A binder at this site on bacterial thioredoxin has to cover nonpolar side chains while accommodating the charged groups beside them. Valines and leucines from the strands, with more leucines from a helical segment, form a hydrophobic surface, and arginines, a glutamate and loop backbone lie around it. The binder here is a nanobody (VHH) of 116 residues. Every verdict on binding comes from a prediction, and the structures too are computed rather than measured.

Target sequence: MGERATLVQFSTAFCQPCRATRRILDEVAGMVAGVTHVEVDAEARLDLVRRLGVMRTPTVLVLDAAGRVTRRASGQPRKADVIAALGDAVP

Starting nanobody: QLQLVESGGGLVQAGGSLRLSCTASGFAFDMGWFRQGPGKEREFVAVIRWWLGRTYYVDSVKGRFTISRDNAKNTLYLQMNSLKSEDTAVYYCAADSKLDGEFDYWGKGTRVTVSS

In silico complex, binder last:
């Protein structure tokens, strides 16, 4: 869990952009105190996929400290875009 | 790591009410209450889901217990009304920190005793 923010990644098996995204999100979470990366197996959590409108993997949600979704990206994000999105989620 | 601290337990007469609180050290996804009565296995009581706040209860407490959550305070509540002697248990706060459907963080519990 992230005290300040959480990066939630939806992934599937055998997904090269999901692996690249994992590396980016792990790196960014390590750079900013209070930020955690959580990876969700989309095939195991179809309930969340449906409720949150996840249309493809990878999908990344940026949550603030209260757990509200502040930003969303479909597909592999760029590292710079993740850093910018955290700026909006972390006061 | 996430820490969960329960409070609000105590001794209450049958028919009475108590409100349990659980303060979390940070954000958690799904949160819930479990209980363990004397000589029994721990059982599910109630859960509140992260997304949309849907709630689910074990049948034996439906209509009497209400789970709720205040994200601004990182606090989970269990309002227990119309208490019965069979509600006597240690009540545990639990959290799903990985969004995988399993509770991986647990508090130390708060004791509730319902006297007849």
């Amino acid at each position: 869990m992230g005290e300040r923010a959480t990066l939630v990644q939806f992934s599937t098996a055998f997904c090269q952009p999901c692996r690249a995204t994992r590396r980016i999100l792990d790196e960014v979470a390590g750079m900013v105190a209070g930020v955690t990366h959580v990876e969700v197996d989309a095939e195991a959590r179809l309930d969340l996929v449906r409720r949150l409108g996840v249309m493809r993997t990878p999908t990344v949600l940026v949550l603030d400290a209260a757990g509200r979704v502040t930003r969303r990206a479909s597909g592999q994000p760029r590292k710079a875009d993740v850093i910018a999105a955290l700026g909006d989620a972390v006061p | 790591q996430l820490q969960l601290v329960e409070s609000g337990g105590g001794l209450v007469q049958a028919g009475g009410s108590l409100r349990l609180s659980c303060t979390a050290s940070g954000f958690a996804f799904d949160m819930g209450w479990f209980r363990q009565g004397p000589g029994k296995e721990r059982e599910f009581v109630a859960v509140i889901r992260w997304w949309l706040g849907r709630t689910y209860y074990v049948d034996s407490v439906k209509g009497r217990f209400t789970i709720s959550r205040d994200n601004a305070k990182n606090t989970l509540y269990l309002q227990m009304n119309s208490l019965k002697s069979e509600d006597t248990a240690v009540y545990y706060c639990a959290a799903d920190s990985k969004l995988d459907g399993e509770f991986d963080y647990w508090g130390k519990g708060t004791r509730v005793t319902v006297s007849s």

Numbering is sequential along each chain and follows no antibody scheme. Each variant is built from and compared with the parent sequence, meaning the best design so far, and all substitutions are in the binder.

The binder with Phe29Pro+Leu99Phe is a weaker predicted hit than the parent sequence. In the parent, Phe29 rests on target Val8, Val38 and Leu63, while Leu99 lies against target Val40 and Leu48 and hydrogen-bonds through its backbone to target Arg45. The variant has no reliable modelled pose, and with two hydrophobic contacts altered together, the loss cannot be assigned to either.

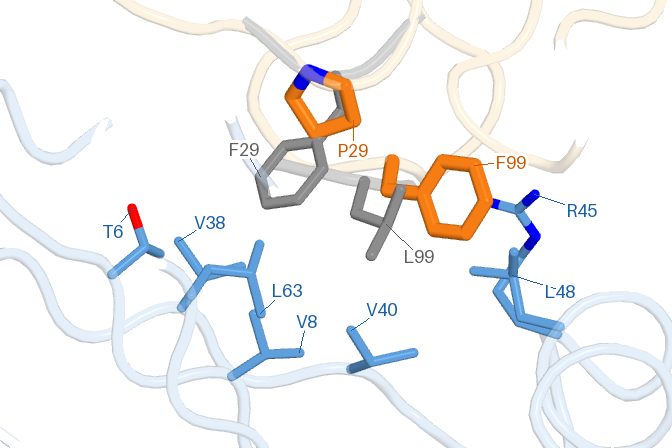
Phe29Pro+Leu99Phe is laid onto the parent's pose, with old side chains in gray, new ones in orange, and target residues including Val8, Val40 and Leu48 in blue. In every panel, a dashed line is a polar contact in that particular model; some don't hold up in repeat predictions, and the text doesn't count them.

With Phe29Pro+Arg54Asn in place, the binder is expected to bind the target worse. Asn54 removes a positive charge that sits close to target Arg51, which in principle should ease repulsion, yet the complex cannot be placed with confidence. Suspicion falls on the proline shared with the previous variant, since it offers less surface than phenylalanine and constrains the backbone.

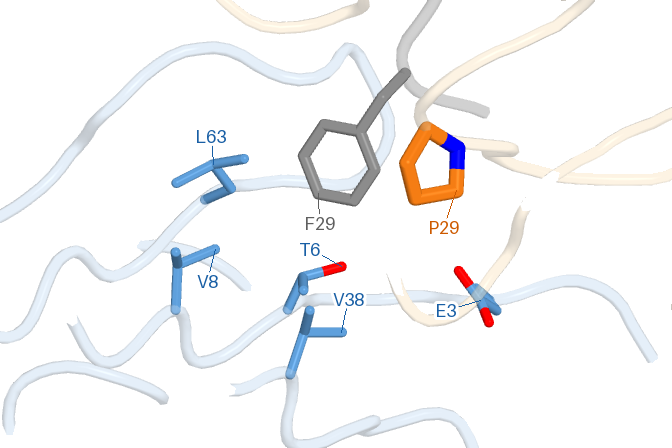
Phe29Pro is shown beside target Thr6, Val8, Val38 and Leu63.

Trp50Leu takes predicted binding down relative to the parent sequence. Trp50 covers target Leu52 and Leu63 and hydrogen-bonds to the backbone of target Gly67. Leucine keeps the hydrophobic character but has neither the broad ring nor its NH donor, which may be why no dependable pose emerges.

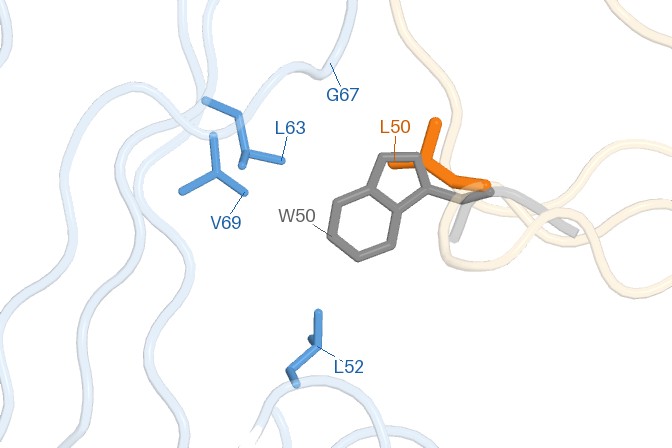
Trp50Leu is shown with target Leu52, Leu63, Gly67 and Val69.

The Trp50Ala+Trp51Leu variant is a weaker computed hit than the parent. Alanine strips position 50 to a methyl group, and leucine replaces the neighbouring ring that lies on target Arg51 and Leu52. The new arrangement is uncertain. Losing Trp50 could be explanation enough, so little is learned about Leu51.

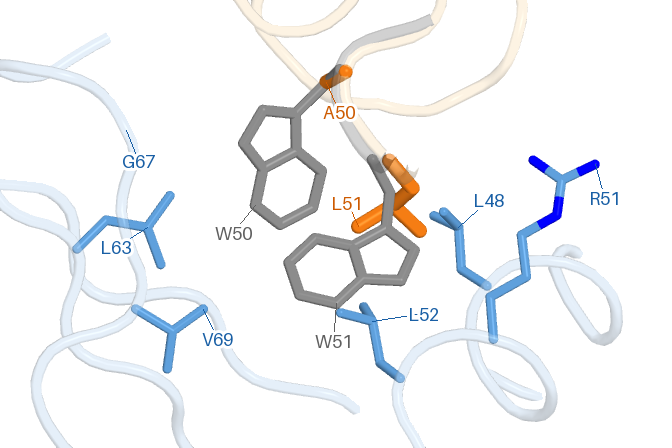
Trp50Ala+Trp51Leu is overlaid on the parent's pose near target Arg51, Leu52, Leu63 and Gly67.

With Phe29Met+Lys98Trp, the nanobody is predicted to bind less well. A flexible thioether replaces the ring that sits on the target's strands, and a bulky indole replaces a lysine that only grazes target Val38 and Glu39. Looser packing or crowding could be responsible, but there is no trustworthy pose to distinguish them.

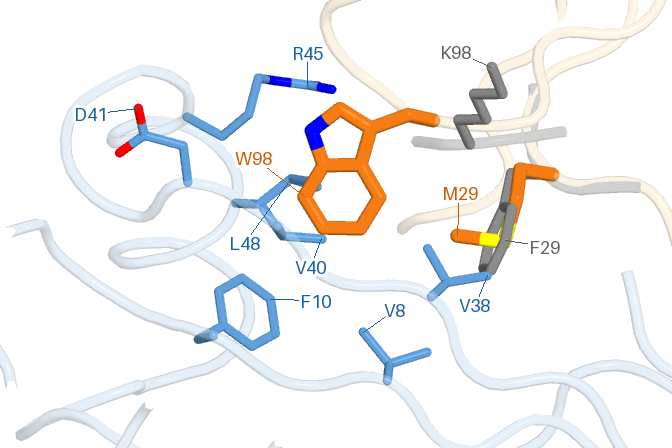
Phe29Met+Lys98Trp is laid onto the parent's pose beside target Val8, Val38, Val40 and Arg45.

Phe27Ser+Trp50Ala lowers modelled binding against the parent sequence. Phe27 contacts target Leu63, Ala66 and Gly67, so it shares part of its footprint with Trp50. Shrinking both probably leaves that patch uncovered, although the variant's placement is unresolved and the serine's own effect is unknown.

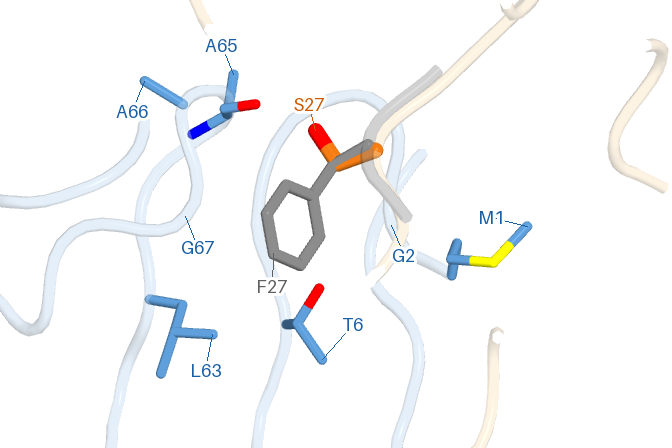
Phe27Ser is superimposed on the parent's pose near target Leu63, Ala66 and Gly67.

The binder carrying Ala28Gly is a weaker predicted hit than its parent. Ala28 has no persistent contact with the target and the glycine variant finds no convincing pose, so contacts do not explain the result. One possibility is that glycine loosens the loop presenting the binder's Phe27 and Phe29.

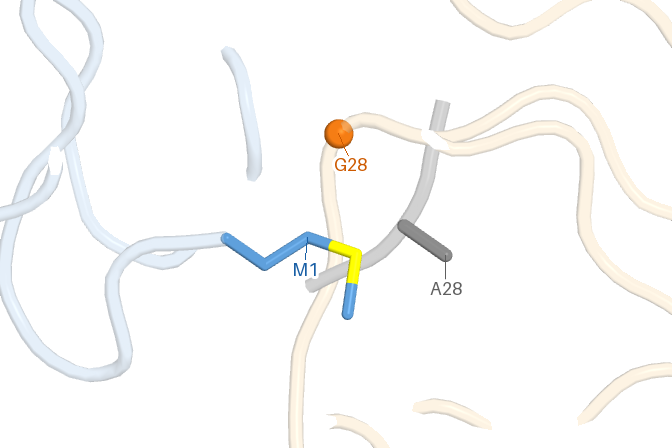
Ala28Gly is laid onto the parent's pose with target Met1.

With Leu99Phe alone, the binder is expected to hold the target less well. This isolates a substitution from the first variant and shows that it is unfavourable by itself. No firm pose is obtained, but the space by target Val40 and Leu48 plausibly suits a branched aliphatic group, and a rigid ring might also displace the backbone that bonds to target Arg45.

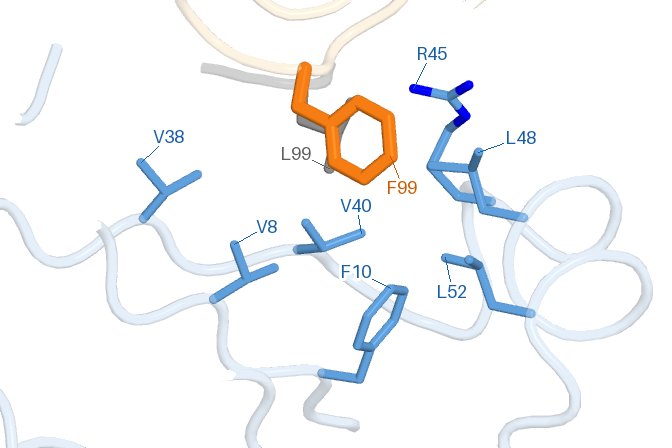
Leu99Phe is shown among target Val40, Arg45 and Leu48.

Phe27Tyr+Arg54Lys brings computed binding below that of the parent. Both changes are conservative: one adds a hydroxyl to the ring beside target Leu63, and the other keeps a positive charge near target Arg51. Burying an unpaired hydroxyl could be costly, though without a settled pose or separate variants this remains a guess.

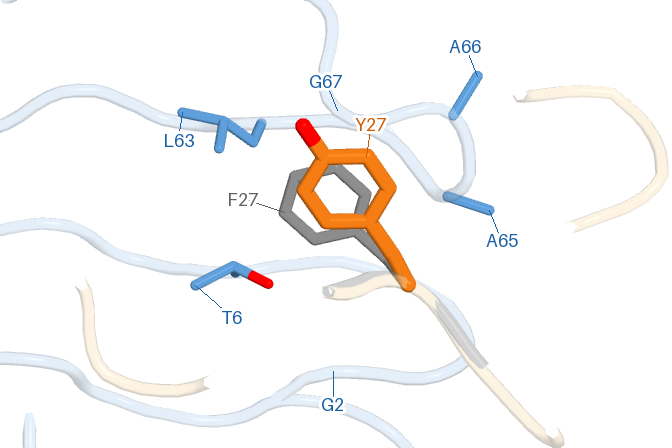
Phe27Tyr is overlaid on the parent's pose by target Leu63, Ala65, Ala66 and Gly67.

The Phe29Trp variant is a weaker modelled hit than the parent sequence. It keeps an aromatic side chain at the position facing target Val8, Val38 and Leu63, yet cannot be positioned reliably. Taken with the proline and methionine variants, this suggests that the strand surface selects for the size and shape of a phenyl ring.

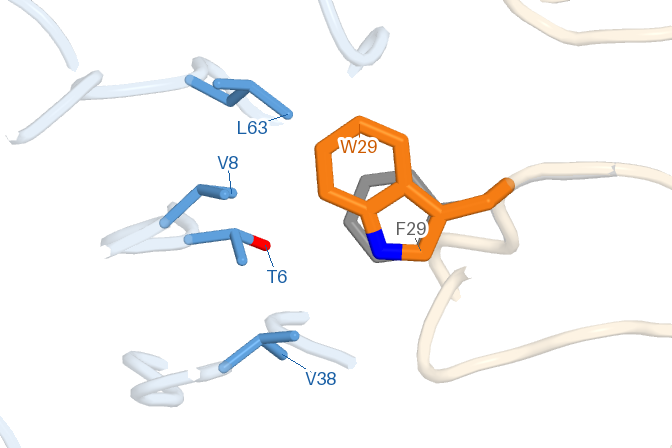
Phe29Trp is laid onto the parent's pose against target Thr6, Val8, Val38 and Leu63.

With Trp50Leu+Trp51Ile in place, the binder is predicted to bind worse. Both indoles that contact target Leu52 become smaller aliphatic groups, and the binding geometry is left undefined. Because Trp50Leu is already unfavourable alone, the pair says little about the isoleucine.

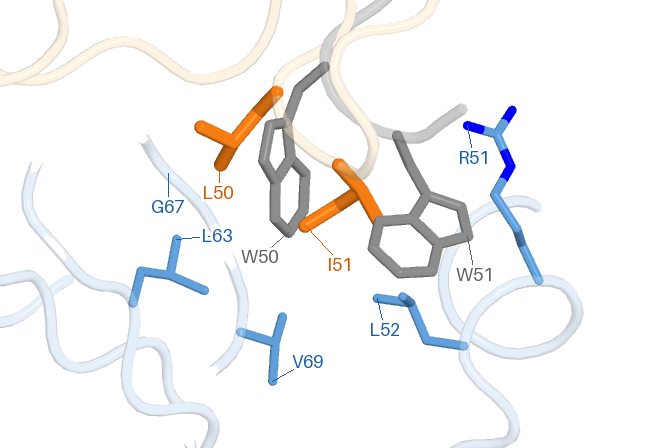
Trp50Leu+Trp51Ile is shown with target Arg51, Leu52, Leu63 and Gly67.

Trp51Ile by itself takes predicted binding up relative to the parent sequence. Ile51 keeps the tryptophan's contacts with target Arg51 and Leu52 and also reaches target Leu48, so it appears to fit the helix better than the bulky indole. The previous loss therefore most likely comes from Trp50Leu. This variant becomes the parent.

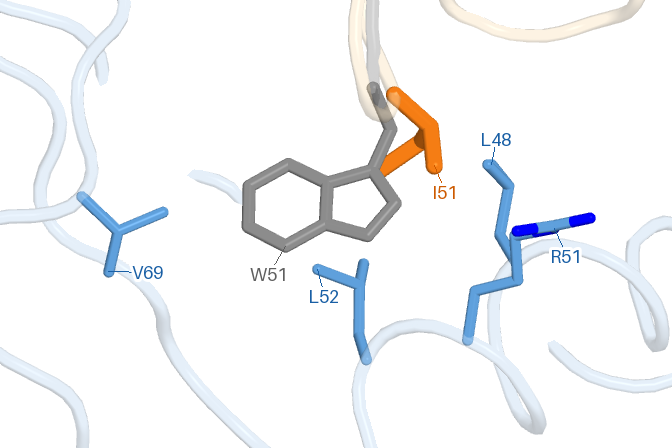
Trp51Ile is shown beside target Leu48, Arg51 and Leu52.

The binder with Trp50His+Gly101Glu is a far weaker predicted hit than the new parent. Histidine can donate a hydrogen bond but offers the target's leucines much less nonpolar surface than tryptophan. Gly101 only brushes target Arg45, and although glutamate could in principle pair with that charge, no credible pose supports the idea. The loss of Trp50 is a likely cause, and replacing a flexible glycine may add to it.

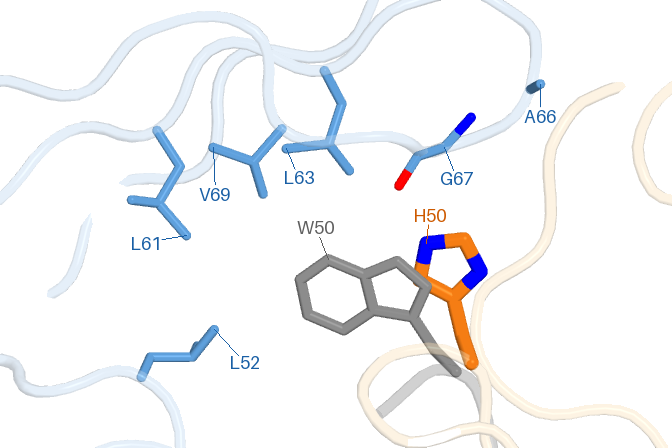
Trp50His is superimposed on the parent's pose near target Leu52, Leu63, Gly67 and Val69.

With Arg49Glu+Ile51Tyr, the nanobody is expected to bind the target far better. Arg49 makes no lasting target contact, whereas Glu49 forms a salt bridge with target Arg51. Tyr51 still lies against target Arg51 and Leu52 but gives up Leu48, and a hydrogen bond from binder Asn71 to the backbone of target Ala66 also disappears. Charge complementarity is an attractive explanation for the gain, although the tyrosine's share cannot be separated out. Both substitutions are carried forward.

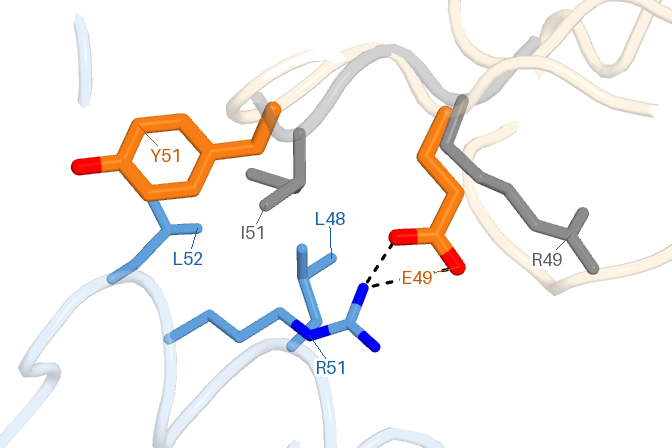
Arg49Glu+Ile51Tyr is shown with target Leu48, Arg51 and Leu52.

Phe27Leu+Leu52Gly raises modelled binding over the parent sequence. In this parent, Phe27 touches target Met1, Leu63, Ala66 and Gly67. Leu27 keeps Met1 and Ala66 and adds a hydrogen bond between its backbone and that of Met1. The binder's own Leu52 has no stable target contact, and Gly52 only skims target Arg51.

Elsewhere, binder Trp50 now meets target Met1, Tyr51 gains a backbone hydrogen bond to target Arg51, and Asn71 recovers its bond to target Ala66. These scattered gains suggest a small reseating of the binder's loops, which either substitution could permit. Both pass into the parent.

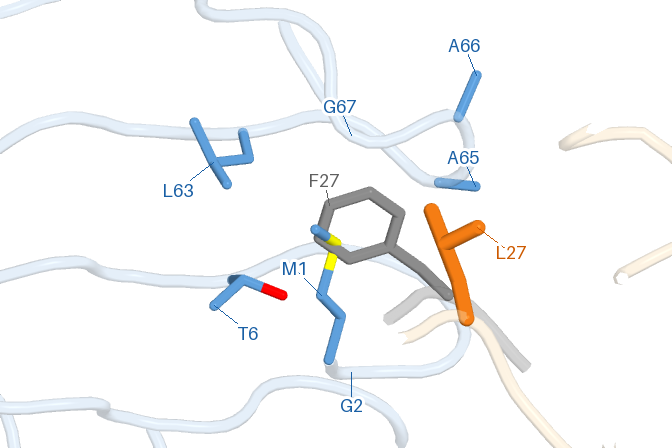
Phe27Leu is shown near target Met1, Leu63, Ala66 and Gly67.

The Ser97Arg+Leu99Phe variant is a far weaker computed hit than the parent. Ser97 makes only glancing contact with target Val38, and arginine puts a long, charged side chain near that nonpolar residue. Phe99 again replaces the leucine on target Val40 and Leu48, a change that is unfavourable alone in the starting sequence. With no well-defined pose, the arginine's contribution stays open.

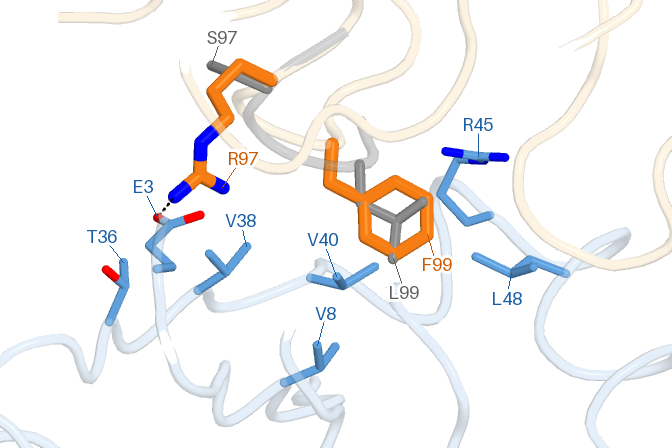
Ser97Arg+Leu99Phe is shown among target Val38, Val40, Arg45 and Leu48.

The best design overall differs from the start by Phe27Leu+Arg49Glu+Trp51Tyr+Leu52Gly. It ranks far above the start in predicted binding, and its interface is modelled with confidence.

Final nanobody: QLQLVESGGGLVQAGGSLRLSCTASGLAFDMGWFRQGPGKEREFVAVIEWYGGRTYYVDSVKGRFTISRDNAKNTLYLQMNSLKSEDTAVYYCAADSKLDGEFDYWGKGTRVTVSS

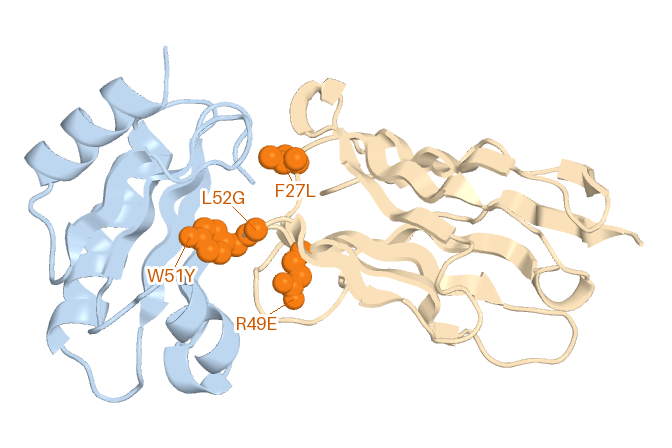
The whole final complex is shown with the target in pale blue, the binder in pale orange, and side chains that differ from the start as orange spheres.

For this target, the predictions favour a hydrophobic core built on binder positions 29, 50 and 99. Phenylalanine at 29 covers target Val8, Val38 and Leu63. Tryptophan at 50 spans target Met1, Leu52, Leu63 and Val69 while bonding to the Gly67 backbone. Leucine at 99 fits against target Val40 and Leu48, with its backbone bonded to Arg45.

Around that core, they favour glutamate at 49 together with tyrosine at 51, both engaging target Arg51, and isoleucine at 51 is also preferred to tryptophan. Leucine at 27 paired with glycine at 52 comes with added backbone hydrogen bonding. Binder Arg54 remains near the like charge of target Arg51, and since it is never changed alone, its best replacement, if any, is unknown.

The predictions argue against shrinking Trp50, enlarging Phe29 or Leu99, and putting glycine at 28. Proline or methionine at 29 also looks unpromising, though each appears only alongside another substitution.